# Nanobody design against a Shewanella rhodanese-like domain-containing protein

Target sequence: MQTMPAVEVELASKAQCREWVCQKCQILDVRGEAEFAADHYPGALNIPLDRLADWARQQNCKAPLVLYCGKGIRAQMGINQLRDLGFTQLANGGSLAQLKETLG

Starting nanobody (the binder), numbered sequentially along the chain: QVQLQESGGGLVQPGGSLRLSCIASGRTFGILWMGWFRQVPGKERTFVSGIFISSDTEYYVNSVKGRFTISRDRAKNTVYLQMNSLKPEDTAVYYCAAEEFDDDDLYWGQGTQVTVSS

Predicted complex (target, then binder):
């Protein structure tokens, strides 16, 4: 039984996530490599959070990105970092399970 | 299990400083990052700052950038939050948190009260 205190993250709405995935946005899994290898959203790139800044420096900062992780916390940390690097179209997809439920 | 114990909270005037400490013990080898959340009564816990153990990469919420500094002592499995230029809106219970590799759950300390009031 997971009895966790509620933690506030800036989750994107289901409608926002669906809209951006329909526009073929990039989906980033910011979990570790072992977590990604065990299961991940089809087509997602695995960019572990502590390597995200290096990856981002080679990207177009206007491209829409959806980030997800285990609970959305690492995704929110990554989104805050990418905003500092000039990214403007960012969505927090929450957990892998939430993303699968939202996008199918 | 990892176990977290905070200390360093207290009452301070606006503009003052406090240093929070969090000691990790038990099964610590799998920790990805340690950090701090804070909670005002009636609201959810919100992220304040975190540090990745392998890289020492620091993360901050915008409202504390330039005022708070996270650091760690590798020899003591301890993470610190230096809080400078404190404001009344920083008043909260501060919780140490850790996320382990391959675990979706956060581990939490018991919390330490920080009160900023004139």
């Amino acid at each position: 039984m997971q009895t966790m205190p509620a933690v506030e993250v800036e989750l994107a709405s289901k409608a926002q996530c669906r809209e951006w995935v329909c526009q073929k946005c990039q989906i980033l899994d910011v979990r570790g490599e072992a977590e990604f290898a065990a299961d991940h959203y089809p087509g997602a790139l695995n960019i572990p959070l502590d390597r995200l800044a290096d990856w981002a420096r080679q990207q177009n900062c206007k491209a829409p990105l959806v980030l997800y992780c285990g609970k959305g916390i690492r995704a929110q940390m990554g989104i805050n970092q990418l905003r500092d690097l000039g990214f403007t179209q960012l969505a927090n997809g929450g957990s892998l399970a939430q993303l699968k439920e939202t996008l199918g | 299990q990892v176990q977290l114990q905070e200390s360093g909270g207290g009452l301070v005037q606006p503009g003052g400083s406090l240093r929070l400490s969090c000691i990790a013990s038990g099964r610590t080898f799998g920790i990805l990052w340690m950090g701090w959340f804070r909670q005002v009564p009636g609201k959810e816990r919100t992220f304040v700052s975190g540090i990745f153990i392998s890289s020492d990469t620091e993360y901050y919420v915008n409202s504390v950038k330039g005022r708070f500094t996270i650091s760690r002592d590798r020899a003591k499995n301890t993470v610190y939050l230096q809080m400078n230029s404190l404001k009344p809106e920083d008043t909260a219970v501060y919780y140490c948190a850790a996320e382990e590799f391959d675990d979706d759950d956060l581990y939490w300390g018991q919390g330490t009260q920080v009160t900023v009031s004139s």

All structures and effects on binding here are computed, not measured, and reflect how a structure prediction model judges the interface.

## F101L and D104K

The first candidate makes two swaps in the binder's CDR3. F101 has no steady target contact, while D104 lies against target G70, near the like-charged E35. From what the model says, the pair likely enhances binding.

L101 makes no steady contact either, and K104 only grazes target K71. Binder D103 now meets G70 and forms a salt bridge with target R74. A resettled loop may explain the gain, though neither swap is isolated. Both carry forward.

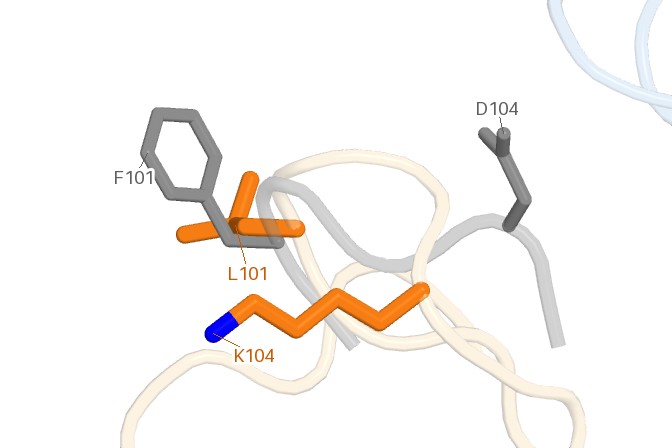
D104K and F101L, with the old binder laid onto the new pose, old side chains gray and new ones orange; target residues, blue in close-ups, are too distant to draw. Here and below, any dashes link polar atoms that lie close in one sampled model; the text follows the consensus of the predictions, so the two can differ.

## W33V

Binder W33, in CDR1, rests on target I73 and M77. W33V on the target: probable severe impairment.

The model finds no reliable pose. Valine is probably too small to cover the hydrophobic helix surface that tryptophan's broad ring covers, so W33 stays.

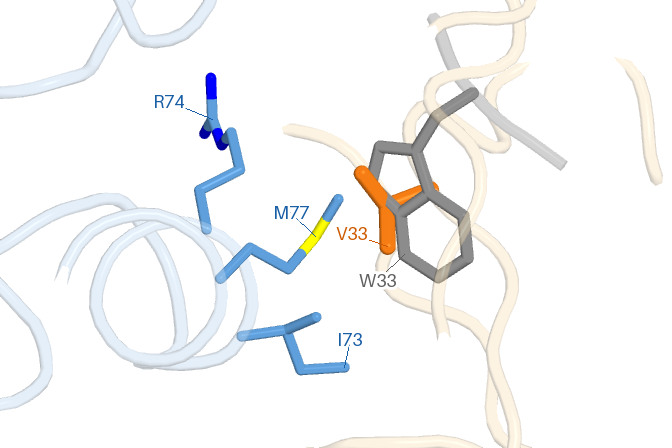
W33V with target I73, R74 and M77.

## W33Y, Y59W and D105E

Binder W33 sits on target I73 and M77, and D105 brushes K71. Y59, in CDR2, hydrogen-bonds to the target's L49 backbone and presses against L49, M77 and Q81. The combined change is predicted to hurt binding badly.

No convincing pose emerges. Tyrosine at 33 offers less ring surface, and tryptophan at 59 lacks the hydroxyl that probably makes the hydrogen bond. Either could be responsible, but the swaps cannot be separated, and all are dropped.

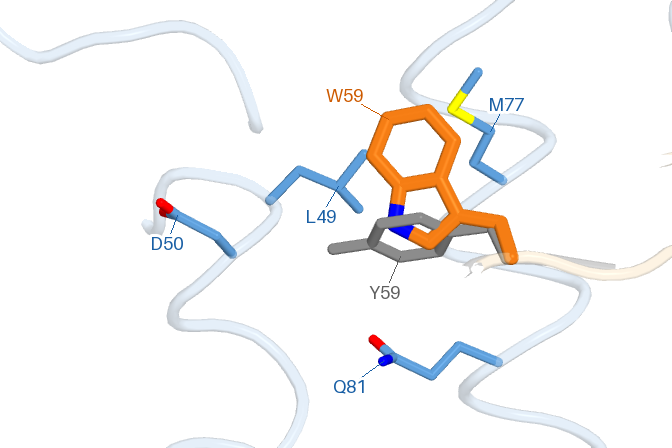
Y59W, laid onto the earlier design's pose, with target L49, D50, M77 and Q81.

## F52L

In the best design so far, CDR2 residue F52 touches target L49 and R74. In a word, the prediction for F52L is: better.

L52 keeps L49 and meets D50 in place of R74, while binder L101 settles against target E35. A smaller, flexible hydrophobic side chain may fit beside L49 more easily than a ring. The swap is kept.

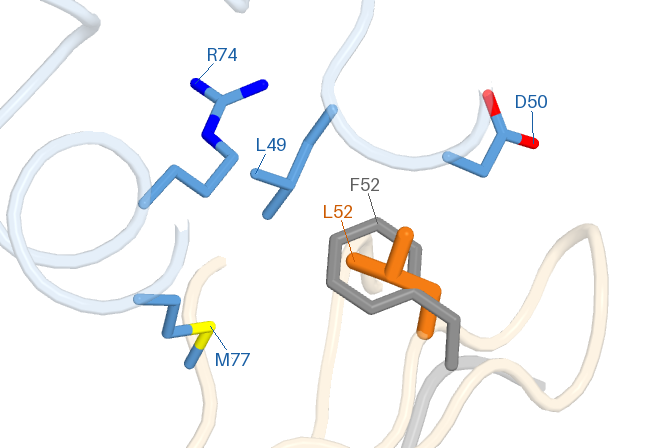
F52L with target L49, D50, R74 and M77.

## L106V

This candidate shortens CDR3 residue L106, which lies against target K71 and I73. Predicted binding is essentially unaffected.

V106 holds on to K71 but loses I73, suggesting that this contact contributes little. The best design so far keeps leucine.

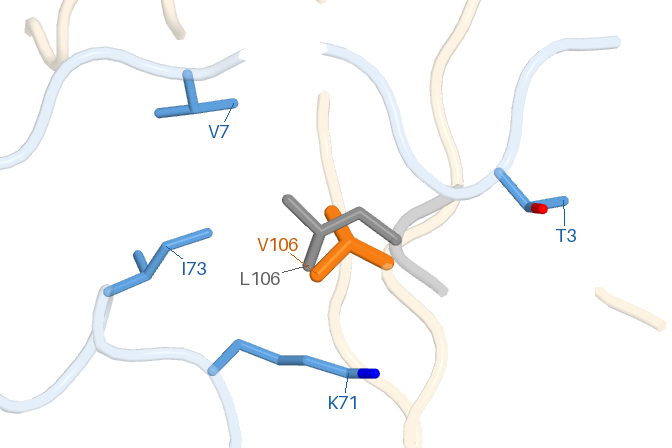
L106V with target T3, V7, K71 and I73.

## I31T

Binder I31, in CDR1, has no lasting contact with the target. According to the model, I31T likely enhances binding.

T31 has none either, so the contacts do not explain the gain. The swap carries forward.

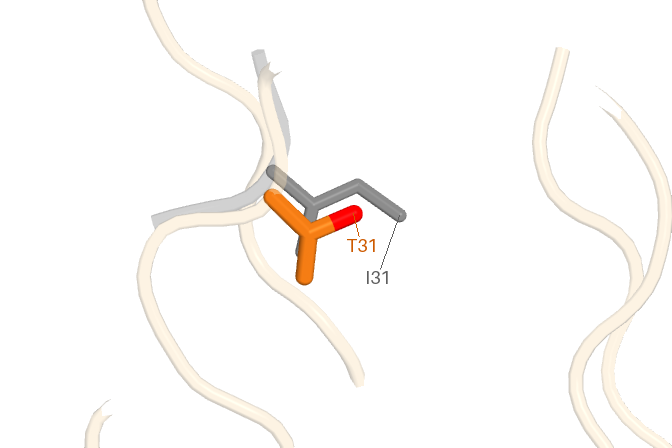
I31T, with no target residue near enough to draw.

## E100S

CDR3 residue E100 makes no steady target contact. E100S on the target: probably a wash.

S100 also stays clear. Binder E99 loses its salt bridge to target K71, and K104 replaces D103 in making a backbone hydrogen bond to that lysine. The loop seems able to meet K71 in more than one way. The swap is not adopted.

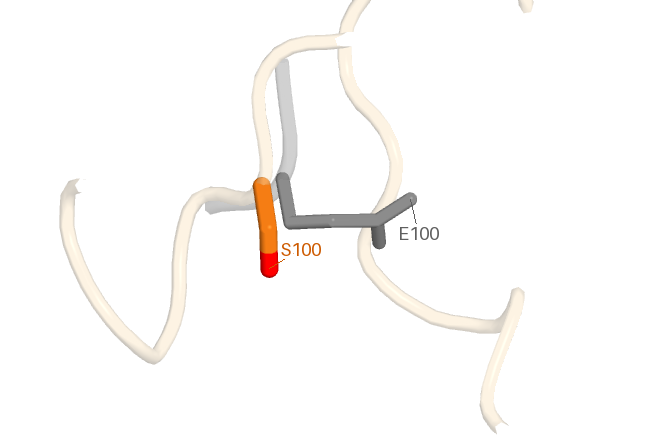
E100S, with no target residue within drawing range.

## D105F

Binder D105, in CDR3, leans on target M4. The D105F change is expected to be neutral for binding.

F105 leans on M4 too. An aromatic ring usually suits methionine, but this loop near the target's N-terminus may be too mobile to reward it. D105 remains.

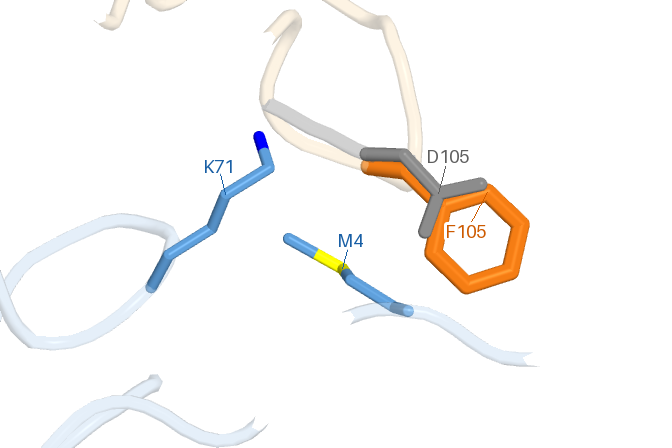
D105F with target M4 and K71.

## L32Q and E99H

CDR1 residue L32 just reaches target R74. CDR3 residue E99 lies against target K71 and forms salt bridges with K71 and R74. Summed up briefly, the forecast for this pair is: much worse.

Q32 hydrogen-bonds to R74 and H99 rests against it, but the salt bridges are gone. Binder S55, K65 and L101 also lose their packing on target D50, D84 and E35, respectively. Removing the negative charge is a plausible cause, though it is not isolated. Neither swap is kept.

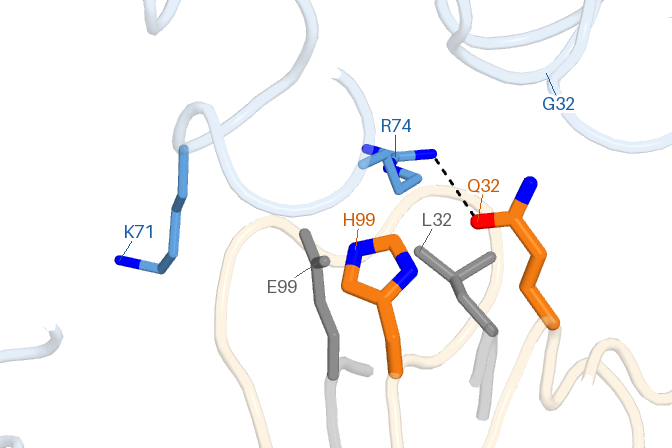
E99H and L32Q with target G32, K71 and R74.

## E99W

Here E99W is examined alone, replacing the binder glutamate that pairs with target K71 and R74. Modelled binding is greatly diminished.

The binder has no dependable pose. A bulky, uncharged ring cannot balance these positive charges and may crowd them, so E99 stays.

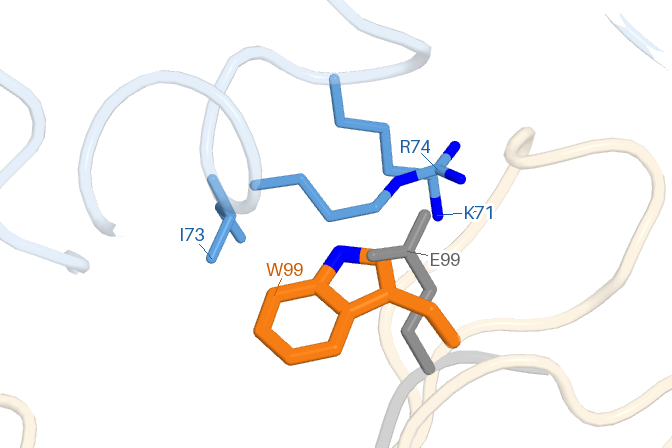
E99W with target K71, I73 and R74.

## L106V with T31 in place

L106V returns, now on the design carrying T31, where binder L106 still touches target K71 and I73. From what the model says, it likely has no effect on binding.

V106 reaches the same residues. E99 loses its bridge to K71, and the backbone hydrogen bond passes from binder D103 to K104, again at no apparent cost. Leucine is retained.

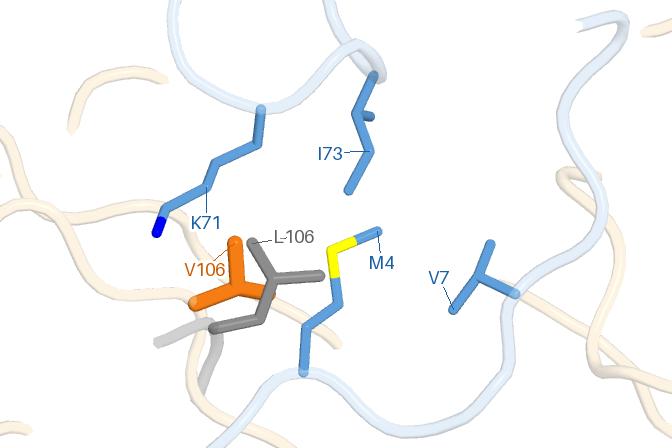
L106V with target M4, V7, K71 and I73.

## L52R, S54N and E99R

Binder L52 contacts target L49 and D50, S54 skims D50, and E99 pairs with K71 and R74. These swaps on the target: probable major impairment.

The model cannot place the binder with confidence. R99 would put a positive charge beside K71 and R74, and R52 would remove a hydrophobic partner for L49. The blame cannot be divided, and the candidate is discarded.

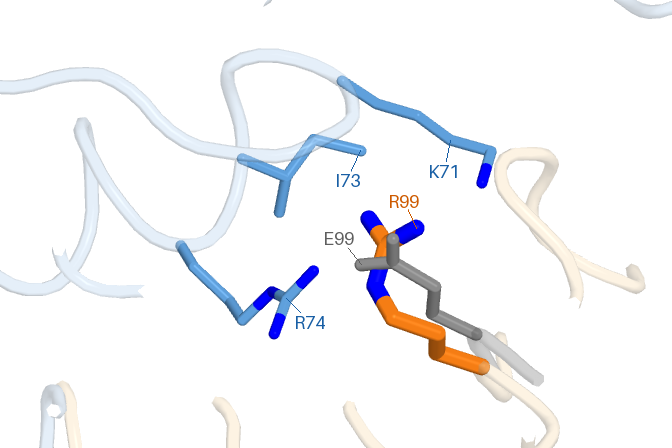
E99R, laid onto the earlier design's pose, with target K71, I73 and R74.

## L52H

This candidate alters only binder L52, which sits against target L49 and D50. The L52H change is predicted to hurt binding.

H52 keeps D50 but loses L49. Both phenylalanine and leucine reach L49, so the more polar histidine probably gives up useful hydrophobic contact. L52 stays.

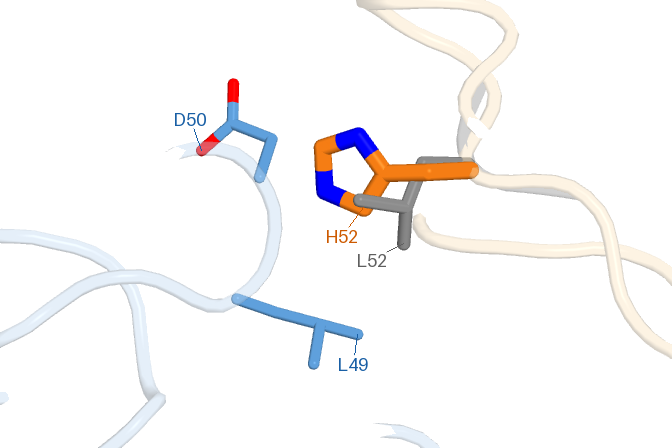
L52H with target L49 and D50.

## L32V, E58T and L106V

Binder L32 grazes target R74, E58 in CDR2 has no steady contact, and L106 touches K71 and I73. In a word, the computed effect of these swaps is: neutral.

V32 sits closer against R74, T58 remains free, and V106 shifts to target M4. E99 again loses its K71 bridge as K104 takes over the backbone hydrogen bond from D103. These positions appear tolerant, though opposing effects could cancel. None of the swaps carries forward.

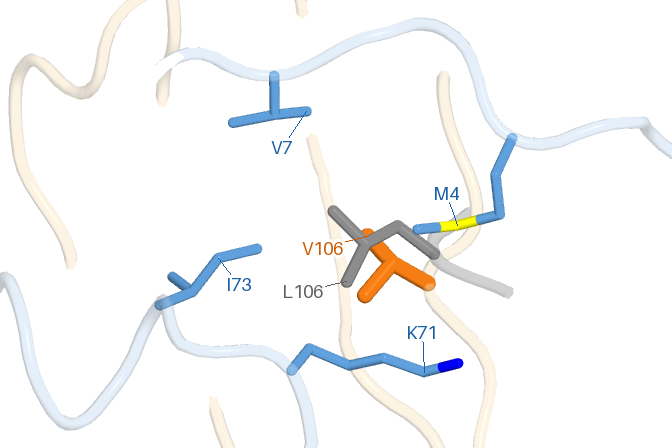
L106V with target M4, V7, K71 and I73.

## F29S, T57S and D105E

This candidate has a swap in each CDR. Binder F29 has no steady contact, T57 brushes target D50, and D105 rests on M4. Predicted binding is enhanced by the combination.

S29 stays off the target, S57 still brushes D50, and E105 leaves M4 to graze K71. Glutamate near lysine could help, but such light contacts do not explain the gain, and no swap is isolated. This becomes the best design so far.

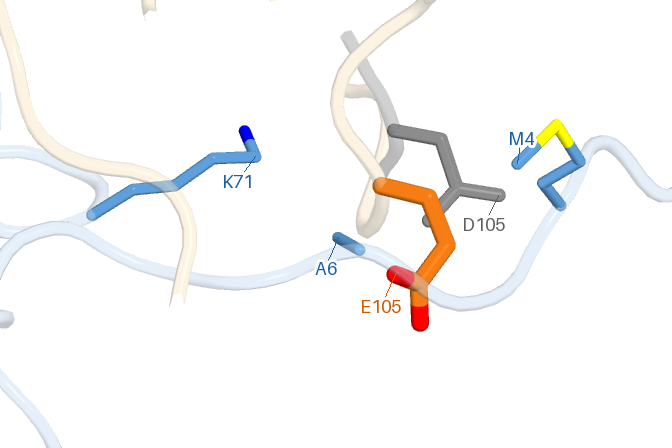
D105E with target M4, A6 and K71.

## E99H and L101V

Binder E99 bridges to target K71 and R74, and L101 lies on E35. The model says that swapping both likely diminishes binding sharply.

H99 touches K71 without a salt bridge, and V101 has no steady contact. Binder E44 loses target V7, and the backbone hydrogen bond to K71 moves from D103 to K104. The missing charge at 99 fits the earlier losses, though V101 may contribute. Both swaps are dropped.

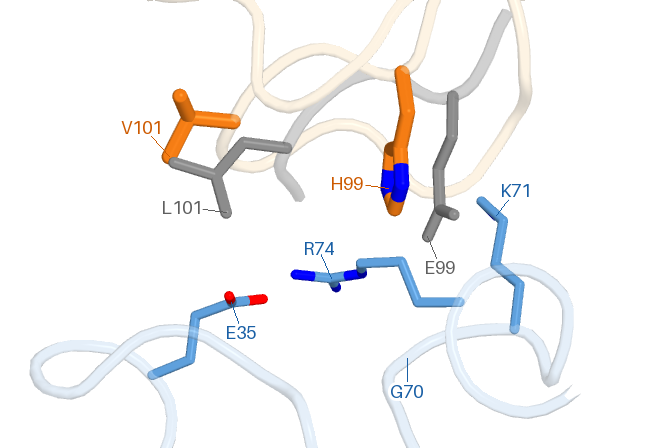
E99H and L101V with target E35, G70, K71 and R74.

## E99Q

Glutamine keeps the shape of binder E99 but removes the charge that pairs with target K71 and R74. E99Q on the target: probable impairment.

Q99 only skims those residues. Binder E44 and L101 lose target V7 and E35, and K104 again takes D103's hydrogen bond. This is the clearest sign that the charge itself matters. Since the K71 bridge disappears harmlessly in other candidates, R74 is probably the more important partner. E99 stays.

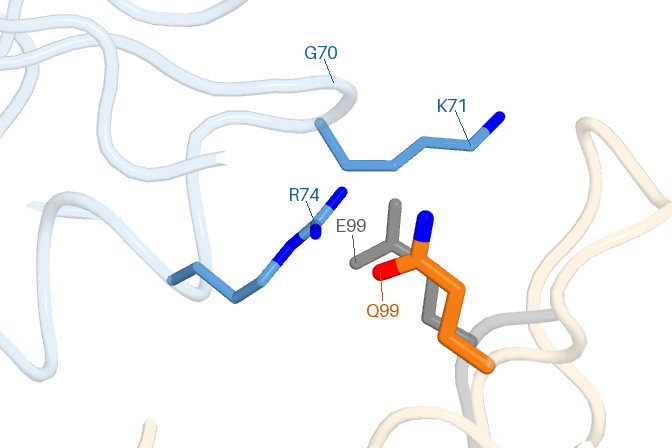
E99Q with target G70, K71 and R74.

## E100D, K104E and L106V

Binder E100 and K104 lightly touch target K71, while L106 lies against K71 and I73. The combined change is expected to be neutral for binding.

D100 has no steady contact, and V106 only grazes target Q2, K71 and I73. E104 takes over D103's backbone hydrogen bond to K71, E99 loses its K71 bridge, and binder N62 gains a hydrogen bond to the target's N80 backbone. Position 104 seems to accept either charge, which argues against crediting the earlier D104K swap with relieving repulsion. These swaps are not adopted.

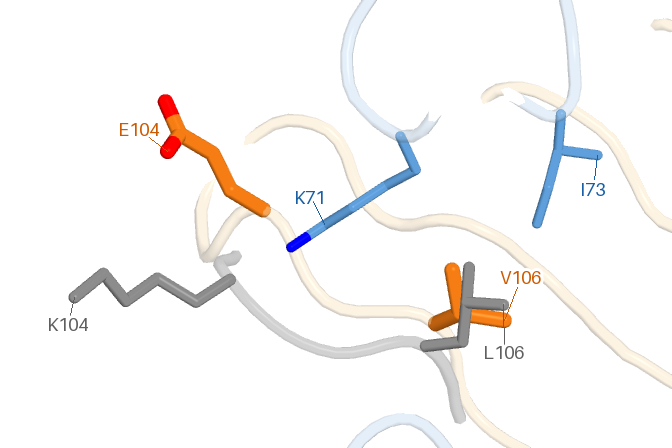
L106V and K104E with target K71 and I73.

## Overall best design

The best design carries F29S, I31T, F52L, T57S, F101L, D104K and D105E. It has a confidently modelled interface and is predicted to bind far better than the start.

Final sequence: QVQLQESGGGLVQPGGSLRLSCIASGRTSGTLWMGWFRQVPGKERTFVSGILISSDSEYYVNSVKGRFTISRDRAKNTVYLQMNSLKPEDTAVYYCAAEELDDKELYWGQGTQVTVSS

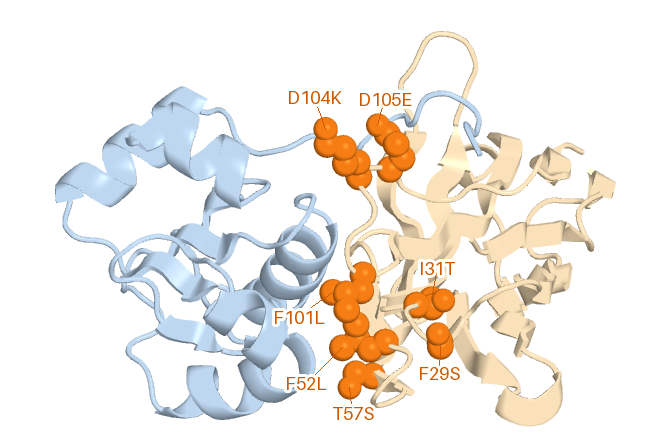
The final complex, with the target pale blue, the binder pale orange and side chains that differ from the start as orange spheres.

## What this target wants

The predictions favor broad hydrophobic cover for target I73 and M77, supplied by binder W33 with framework F37 and F47. They also favor a negative charge at binder 99, facing target K71 and especially R74. Beside target L49, leucine at 52 fares better than phenylalanine or histidine.

Binder Y59 contacts target L49, M77 and Q81 and hydrogen-bonds to the L49 backbone, while framework K65 pairs with target D84. Both persist in the final model, though neither is tested alone. Binder positions 100, 104, 105 and 106 appear more forgiving.

The predictions argue against a small side chain at 33, a polar replacement at 52, and an uncharged, bulky or positive residue at 99.